# Editing a minibinder against a DUF1854 domain-containing protein

The target is a DUF1854 domain-containing protein from the PVC group, possibly a single domain of it: MSTKTDAASLDFELFRREDGRLVMRRDENGKLTEVPLRIACCFPWSLREEFISLRDDKGRELALVEKLSQLKPDTRQLVEEELNSAFFVPRIRELLSIERQAELFLWRVETDSGPRSFLTGHDEHPRTLPNGRILIKDVSNDLYLIENPKELSAKSWKLLWAYLD

The starting binder: PPRVPVVDEEDLRYLARNFPDGARILRRLLASASAASGSPAPDARARLFGKVIDEEVIELFLEVLR

Backbone model:
Amino acid sequence: MSTKTDAASLDFELFRREDGRLVMRRDENGKLTEVPLRIACCFPWSLREEFISLRDDKGRELALVEKLSQLKPDTRQLVEEELNSAFFVPRIRELLSIERQAELFLWRVETDSGPRSFLTGHDEHPRTLPNGRILIKDVSNDLYLIENPKELSAKSWKLLWAYLD
Amino acid sequence: PPRVPVVDEEDLRYLARNFPDGARILRRLLASASAASGSPAPDARARLFGKVIDEEVIELFLEVLR
Repeated sequence: MSTKTDAASLDFELFRREDGRLVMRRDENGKLTEVPLRIACCFPWSLREEFISLRDDKGRELALVEKLSQLKPDTRQLVEEELNSAFFVPRIRELLSIERQAELFLWRVETDSGPRSFLTGHDEHPRTLPNGRILIKDVSNDLYLIENPKELSAKSWKLLWAYLD
Repeated sequence: PPRVPVVDEEDLRYLARNFPDGARILRRLLASASAASGSPAPDARARLFGKVIDEEVIELFLEVLR
């Protein structure tokens, strides 16, 4: 049986430099190198804990982390902190109302960053993601996420149900 | 109703718009899914994207999504 990890993608250490940059330190051919990172999730909606690209400032990929669970706990925490600061979407906690306004729908919701209002078009339906979360895109292409639809109140759920396709 | 795609269309648009090497990344996802499935599922690509996408047209498909 083989217990080998992907040495190239997992044989590195991350640390936070004094200027706030996340930096990768790794052994390349016997030489220790340190490269400032830019981190991006390749599939932020469906696979947000998989396929995390660690890139240099020129956009060249230094490592691709296929699963965050493969990282040491301290390394994983650094990556998660960086992803959270770089990629933000309001999380809807409750739906207050959805009202038709001519050819659009006005949503009033409570989110983790406060109340929000936004407009959706007739062709923009809420979509259920593979992990059960629901993604909503407004007319300005801003995105909103329902993290766990089952935690919504019965009122919120009944509002939402009418607009799922 | 259609089956829920493994990877949402919005993920593919994000990949297409923000990753010049998006095709390579998508091929790696497909290879990972194929390796995990030892059996001939109807189409591992369909289960990942909700659509059948041939590897030879991945670049064109991503260009259309931009």

All structures and outcomes here are computed predictions, and none has been measured in a laboratory.

## Methionine in place of Val6, valine in place of Asp11, tryptophan in place of Asp21

Predicted affinity falls sharply, so the starting binder remains the template, the best design so far. The variant has no reliable placement on the target. Binder Asp11, in the first helix, normally hydrogen-bonds to the backbone of target Trp45 and Ser46, which valine's side chain cannot do. That is a plausible cause, although tryptophan also removes the charge that pairs with target Arg55.

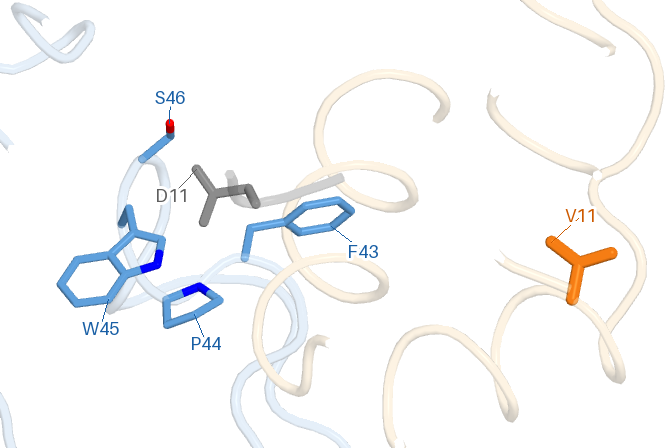
Valine in place of Asp11, overlaid on the template's pose near target Phe43, Trp45 and Ser46, with the old side chain gray, the new orange and target residues blue. Throughout, dashed lines are the polar contacts of just the one model drawn; the description keeps to bonds found in a majority of the models.

## Tyrosine in place of Glu10, leucine in place of Tyr14

This variant underperforms in silico and is set aside. At binder position 10, tyrosine still meets target Trp45 but gives up glutamate's salt bridges to target Arg127 and Lys137. One helical turn along, leucine only grazes target Pro44, where Tyr14 rests. Either loss could matter.

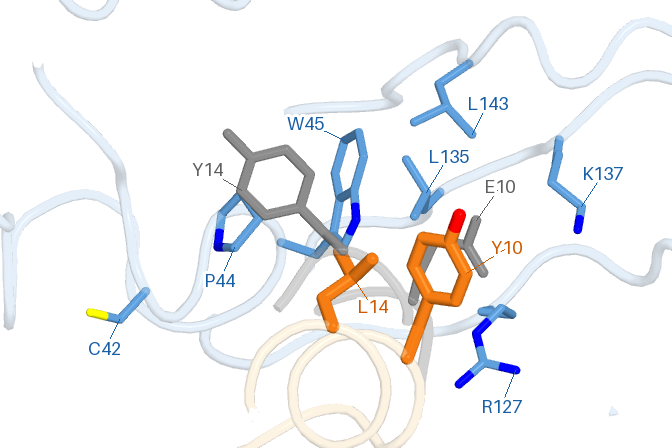
Tyrosine in place of Glu10 and leucine in place of Tyr14, near target Pro44, Trp45, Arg127 and Lys137.

## Leucine in place of Glu10, arginine in place of Tyr14, methionine in place of Arg24, phenylalanine in place of Leu29

The modelled interface deteriorates severely, leaving no trustworthy contacts to inspect. The edits remove charged partners for target Arg127, Lys137 and Glu61, and enlarge a side chain lying against target Phe43. Lost attraction and crowding are both possible explanations, and the template stands.

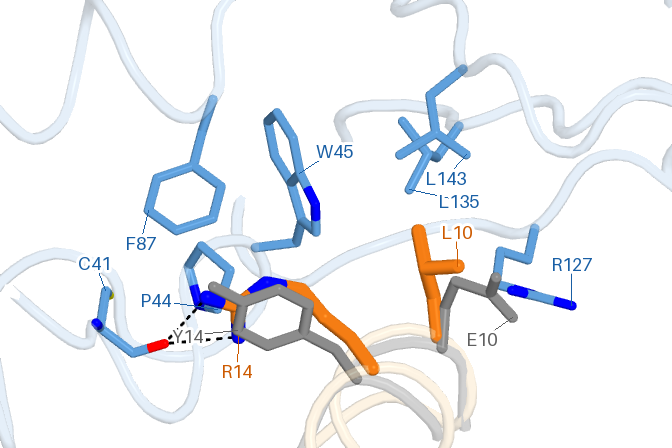
Leucine in place of Glu10 and arginine in place of Tyr14, with target Pro44, Trp45 and Arg127.

## Phenylalanine in place of Val4, lysine in place of Pro5

Predicted affinity is essentially unchanged, and neither edit is kept. In the binder's first strand, position 4 makes no lasting target contact before or after, while Lys5 gains a salt bridge to target Glu50. Such pairs can add little because water competes for both charges.

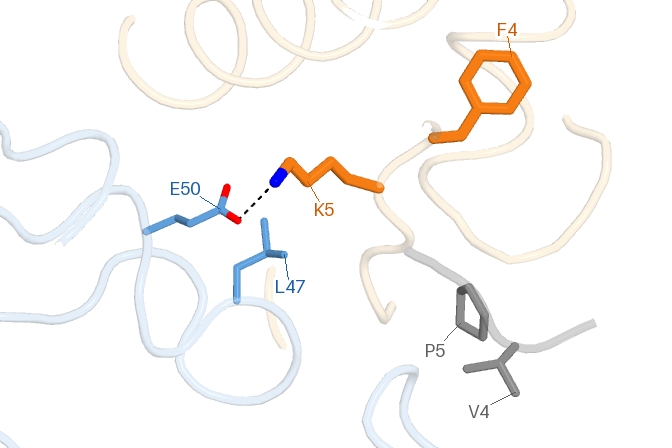
Phenylalanine in place of Val4 and lysine in place of Pro5, with the template overlaid on the new pose beside target Leu47 and Glu50.

## Tryptophan in place of Val6, glutamate in place of Asp11, glutamine in place of Leu29

These edits are predicted to impair binding and are dropped. Binder Glu11 preserves aspartate's hydrogen bonds, but nearby Asp8 loses its backbone bond to target Ser46, perhaps displaced by the longer acid. Binder Gln29 sets a polar amide against hydrophobic target Phe43, Leu47 and Phe51, probably a poorer match than leucine.

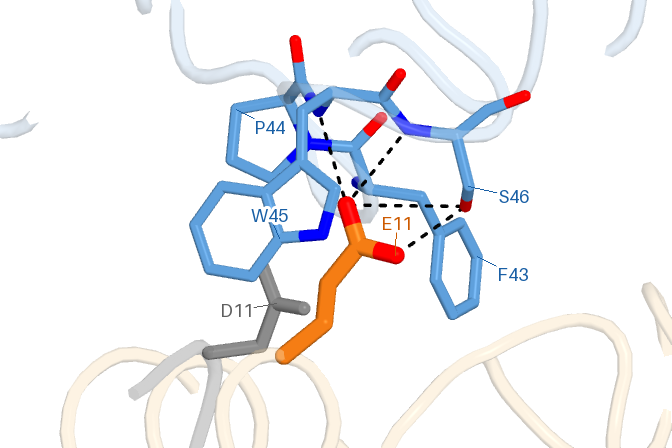
Glutamate in place of Asp11, beside target Phe43, Pro44, Trp45 and Ser46.

## Valine in place of Pro5, glutamate in place of Ala36, glycine in place of Phe49

Predicted affinity rises, and this variant becomes the template. Glu36, in the binder's second helix, forms a salt bridge with target Lys67, for which alanine has neither the reach nor the charge. Binder positions 5 and 49 remain without stable target contacts. The bridge is the visible explanation, but the other edits could act through the fold.

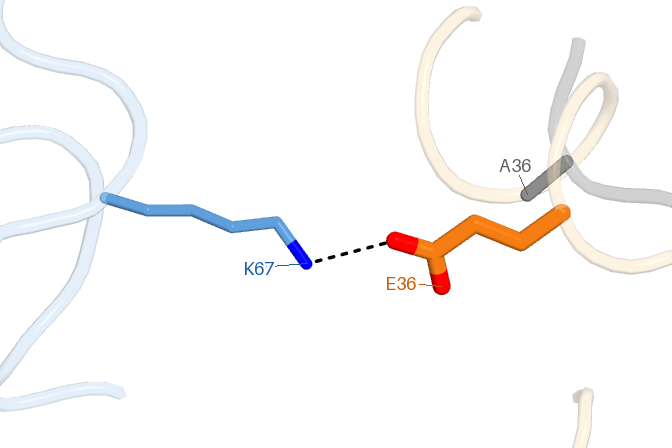
Glutamate in place of Ala36, beside target Lys67.

## Phenylalanine in place of Val6, glutamine in place of Asp8, glutamate in place of Phe19, isoleucine in place of Arg24

The variant underperforms heavily in silico and is discarded, its position on the target uncertain. In the template, Asp8 pairs with target Arg127, Arg24 pairs with target Glu61, and the loop residue Phe19 covers target Ala40 and Cys42. Removing those charges while replacing the ring with an acid probably undermines several regions at once.

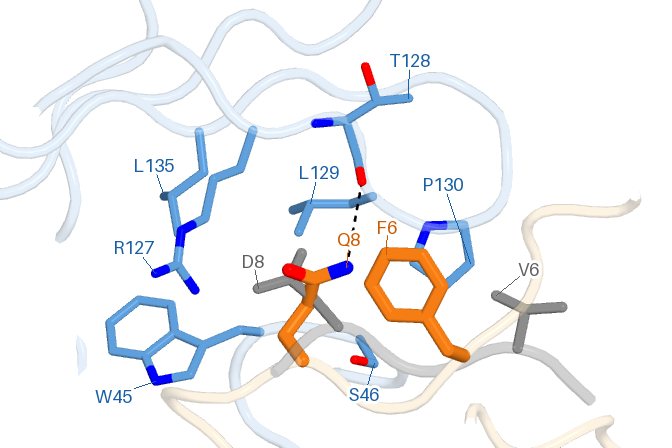
Glutamine in place of Asp8 and phenylalanine in place of Val6, with target Ser46, Arg127 and Pro130.

## Arginine in place of Glu9, isoleucine in place of Leu30, alanine in place of Ser37, aspartate in place of Glu56

Predicted affinity holds steady, so the template is retained. Binder Arg9 gains a salt bridge to target Glu124 but also lies against positively charged target Arg127, so attraction and repulsion may cancel. The other edited positions do not consistently touch the target.

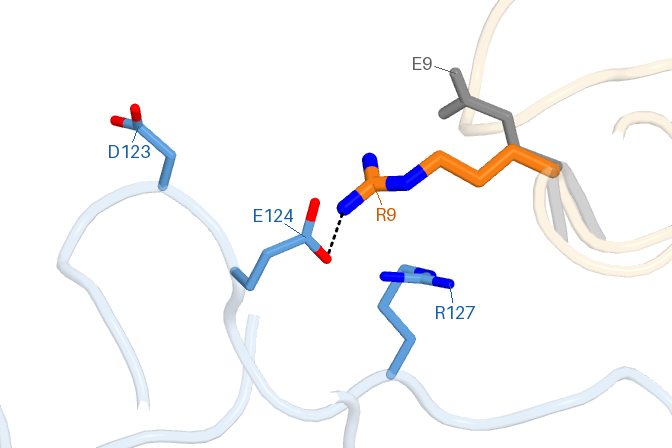
Arginine in place of Glu9, near target Asp123, Glu124 and Arg127.

## Proline in place of Val6, asparagine in place of Tyr14

The modelled interface improves, and both edits enter the template. Binder Asn14 still meets target Pro44 and adds hydrogen bonds to the backbone of target Cys41 and Cys42. Binder Leu15 and Phe19 also gain contact with that cysteine pair, suggesting a closer fit. Binder Pro6 keeps valine's contact with target Pro130 and may stiffen the chain, so the credit cannot be assigned to either edit.

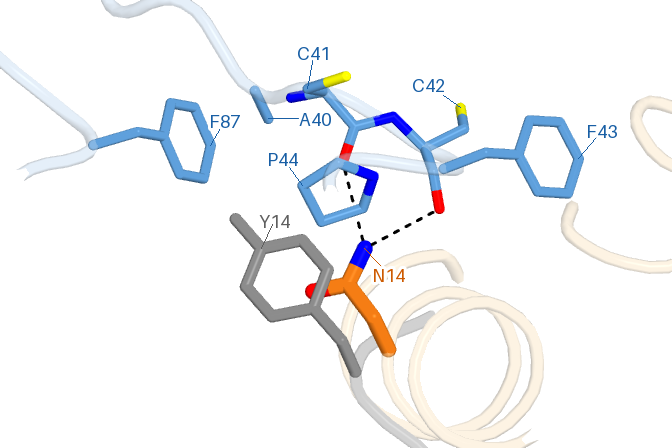
Asparagine in place of Tyr14, beside target Cys41, Cys42 and Pro44.

## Serine in place of Val7, valine in place of Asp8, leucine in place of Asp11, tyrosine in place of Arg28

Predicted affinity decreases greatly, and the template stays. No convincing complex emerges, but the chemistry offers clues. Leucine cannot reproduce binder Asp11's hydrogen bonds, serine offers little to hydrophobic target Phe43 and Leu47, and the other edits remove salt-bridge partners of target Arg127 and Glu66.

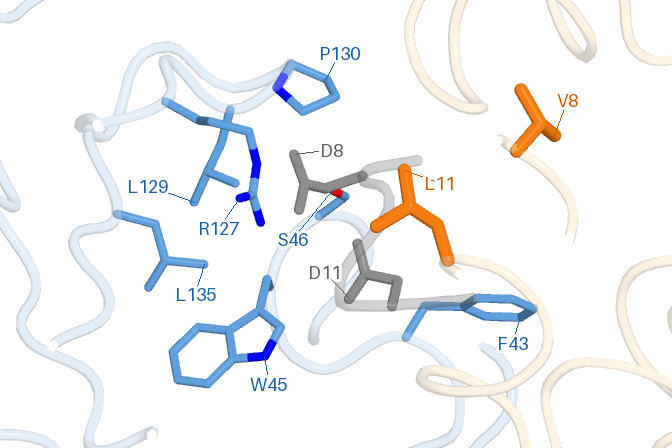
Leucine in place of Asp11 and valine in place of Asp8, overlaid on the template's pose near target Trp45, Ser46 and Arg127.

## Lysine in place of Glu10, histidine in place of Asn14, threonine in place of Arg24, phenylalanine in place of Ile25

This combination is predicted to impair binding severely and is not adopted. The variant cannot be placed with confidence. In the template's arrangement, binder Lys10 would face like charges on target Arg127 and Lys137, while binder Phe25 might crowd the spot where isoleucine meets target Cys42, Phe43 and Phe51.

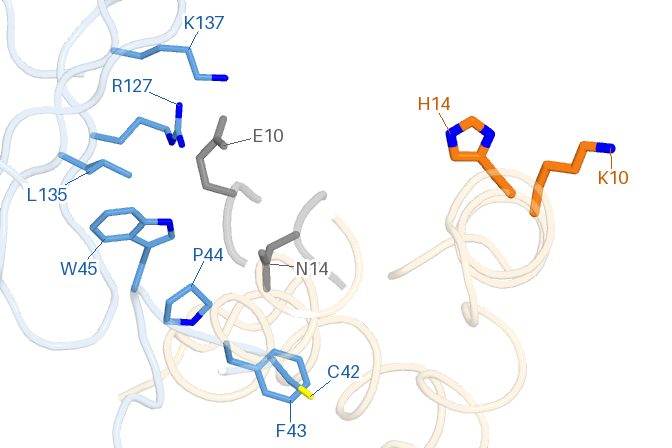
Lysine in place of Glu10 and histidine in place of Asn14, overlaid on the template's pose near target Pro44, Arg127 and Lys137.

## Asparagine in place of Arg24, arginine in place of Leu26, methionine in place of Leu29

Predicted affinity falls steeply, with no dependable binding arrangement, and these second-helix edits are dropped. Asparagine lacks the charge that pairs with target Glu61. Both binder leucines touch target Phe43, so introducing a charge and a more flexible chain could disturb this hydrophobic cluster or the binder's own core.

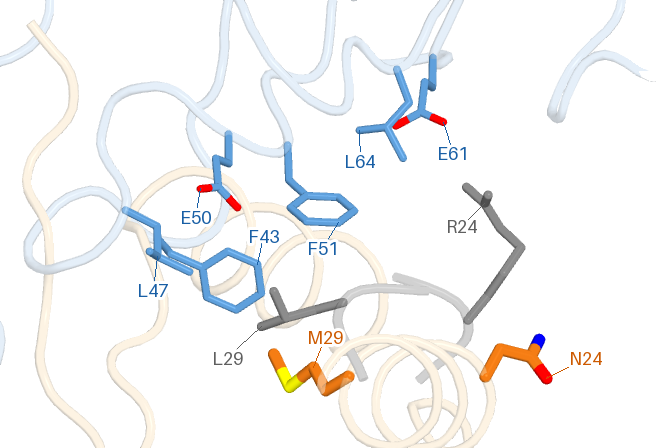
Methionine in place of Leu29 and asparagine in place of Arg24, overlaid on the template's pose near target Phe43, Phe51 and Glu61.

## Glutamate in place of Pro6, valine in place of Asn14, phenylalanine in place of Leu26, valine in place of Ile58

The variant roughly matches the template in silico and does not replace it. Binder Glu6 still touches target Pro130, while binder Phe26 only brushes target Phe43. Binder Val14 keeps contact with target Pro44 but loses asparagine's hydrogen bonds. Those bonds therefore seem dispensable here, unless something compensates, such as binder Glu10's renewed contact with target Trp45.

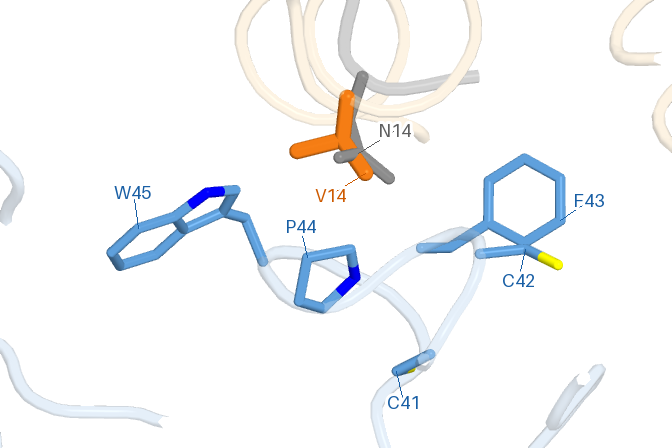
Valine in place of Asn14, beside target Cys41, Cys42 and Pro44.

## Tryptophan in place of Asn14, phenylalanine in place of Asn18, tyrosine in place of Phe19, phenylalanine in place of Leu29

The modelled interface deteriorates drastically, and the template is kept. Every edit enlarges a residue already touching the target, along a surface that includes target Cys42, Phe43 and Arg55. Overcrowding is a reasonable guess, though the variant's placement is too uncertain to confirm it.

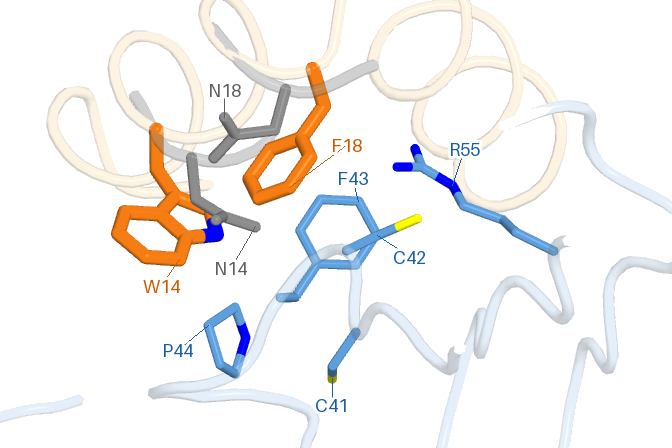
Tryptophan in place of Asn14 and phenylalanine in place of Asn18, overlaid on the template's pose near target Cys42, Pro44 and Arg55.

## Isoleucine in place of Val7, alanine in place of Gly22, arginine in place of Leu30, valine in place of Ala41

This variant underperforms by a wide margin in silico, yields no credible complex and is rejected. Of the replaced residues, only binder Val7 steadily touches the target, at Phe43 and Leu47, and isoleucine is a mild change. The contacts do not explain the result, which might instead reflect a disturbed binder fold.

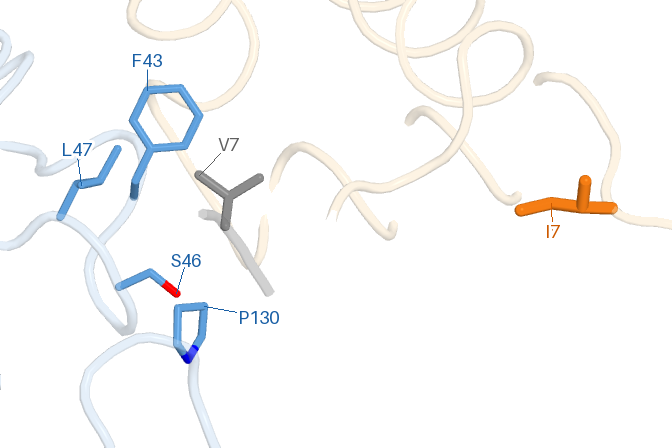
Isoleucine in place of Val7, overlaid on the template's pose near target Phe43 and Leu47.

## Asparagine in place of Val7, glycine in place of Asp11, arginine in place of Leu15, lysine in place of Glu36

Predicted affinity decreases sharply, and nothing is carried forward. With the docking unresolved, several causes are plausible. Binder positions 7 and 15 become polar where they faced target Phe43, glycine removes a hydrogen-bonding side chain, and binder Lys36 would repel target Lys67.

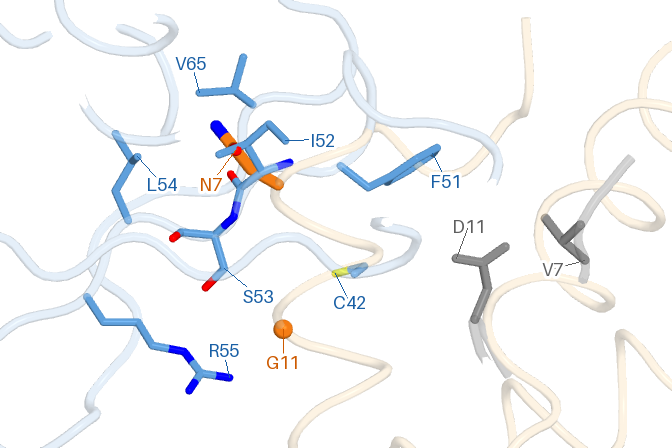
Glycine in place of Asp11 and asparagine in place of Val7, overlaid on the template's pose, with target Cys42, Phe51 and Arg55.

## Leucine in place of Val7, phenylalanine in place of Leu26, arginine in place of Ser32, asparagine in place of Asp54

The variant outperforms the template in silico and replaces it. Unlike serine, binder Arg32 reaches the target, forming a salt bridge with its Glu50, lying against Phe51 and Lys67, and hydrogen-bonding to the Glu66 backbone. Binder Leu7 keeps valine's hydrophobic partners, while Phe26 and Asn54 make no stable target contact.

Arginine's gains plausibly outweigh the like charge of target Lys67 and the lost bridge from binder Glu10 to target Arg127, although no variant isolates this edit.

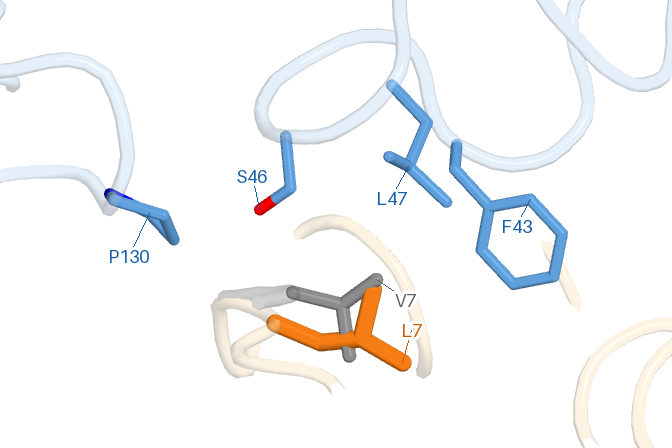
Leucine in place of Val7, beside target Phe43 and Leu47.

## What this target wants from a binder

The last variant is the best overall, with predicted affinity far above that of the start: PPRVVPLDEEDLRNLARNFPDGARIFRRLLARASAESGSPAPDARARLGGKVINEEVIELFLEVLR

It carries Val5, Pro6, Leu7, Asn14, Phe26, Arg32, Glu36, Gly49 and Asn54 from the retained edits.

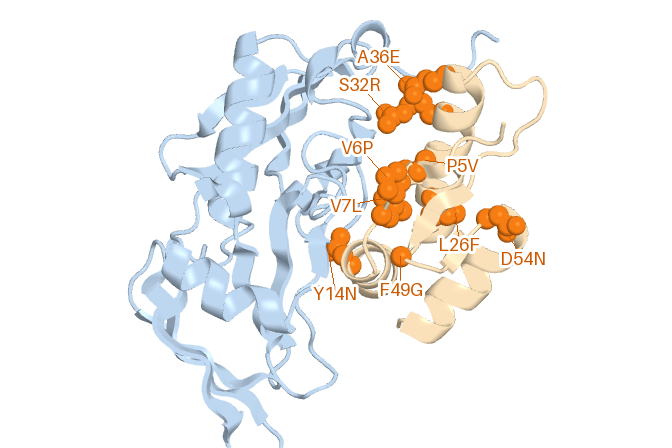
The final complex, with the target pale blue, the binder pale orange and side chains that differ from the start as orange spheres.

The predictions favor a hydrophobic center around target Cys42, Phe43, Leu47 and Phe51, supplied by binder Leu7, Leu15, Phe19, Ile25 and Leu29. Beside it, they favor a short acid at binder position 11 for the backbone of target Trp45 and Ser46, and a compact residue such as asparagine at binder position 14.

Complementary charges surround that center. Binder Asp8 and Glu10 meet target Arg127 and Lys137, while binder Arg24, Arg28, Arg32 and Glu36 pair with target Glu61, Glu66, Glu50 and Lys67, respectively.

The predictions argue against stripping the acids from binder positions 8, 10 and 11, putting polar groups in the hydrophobic center, or crowding it with larger rings. Because every variant combines edits, these position-by-position preferences remain inferences.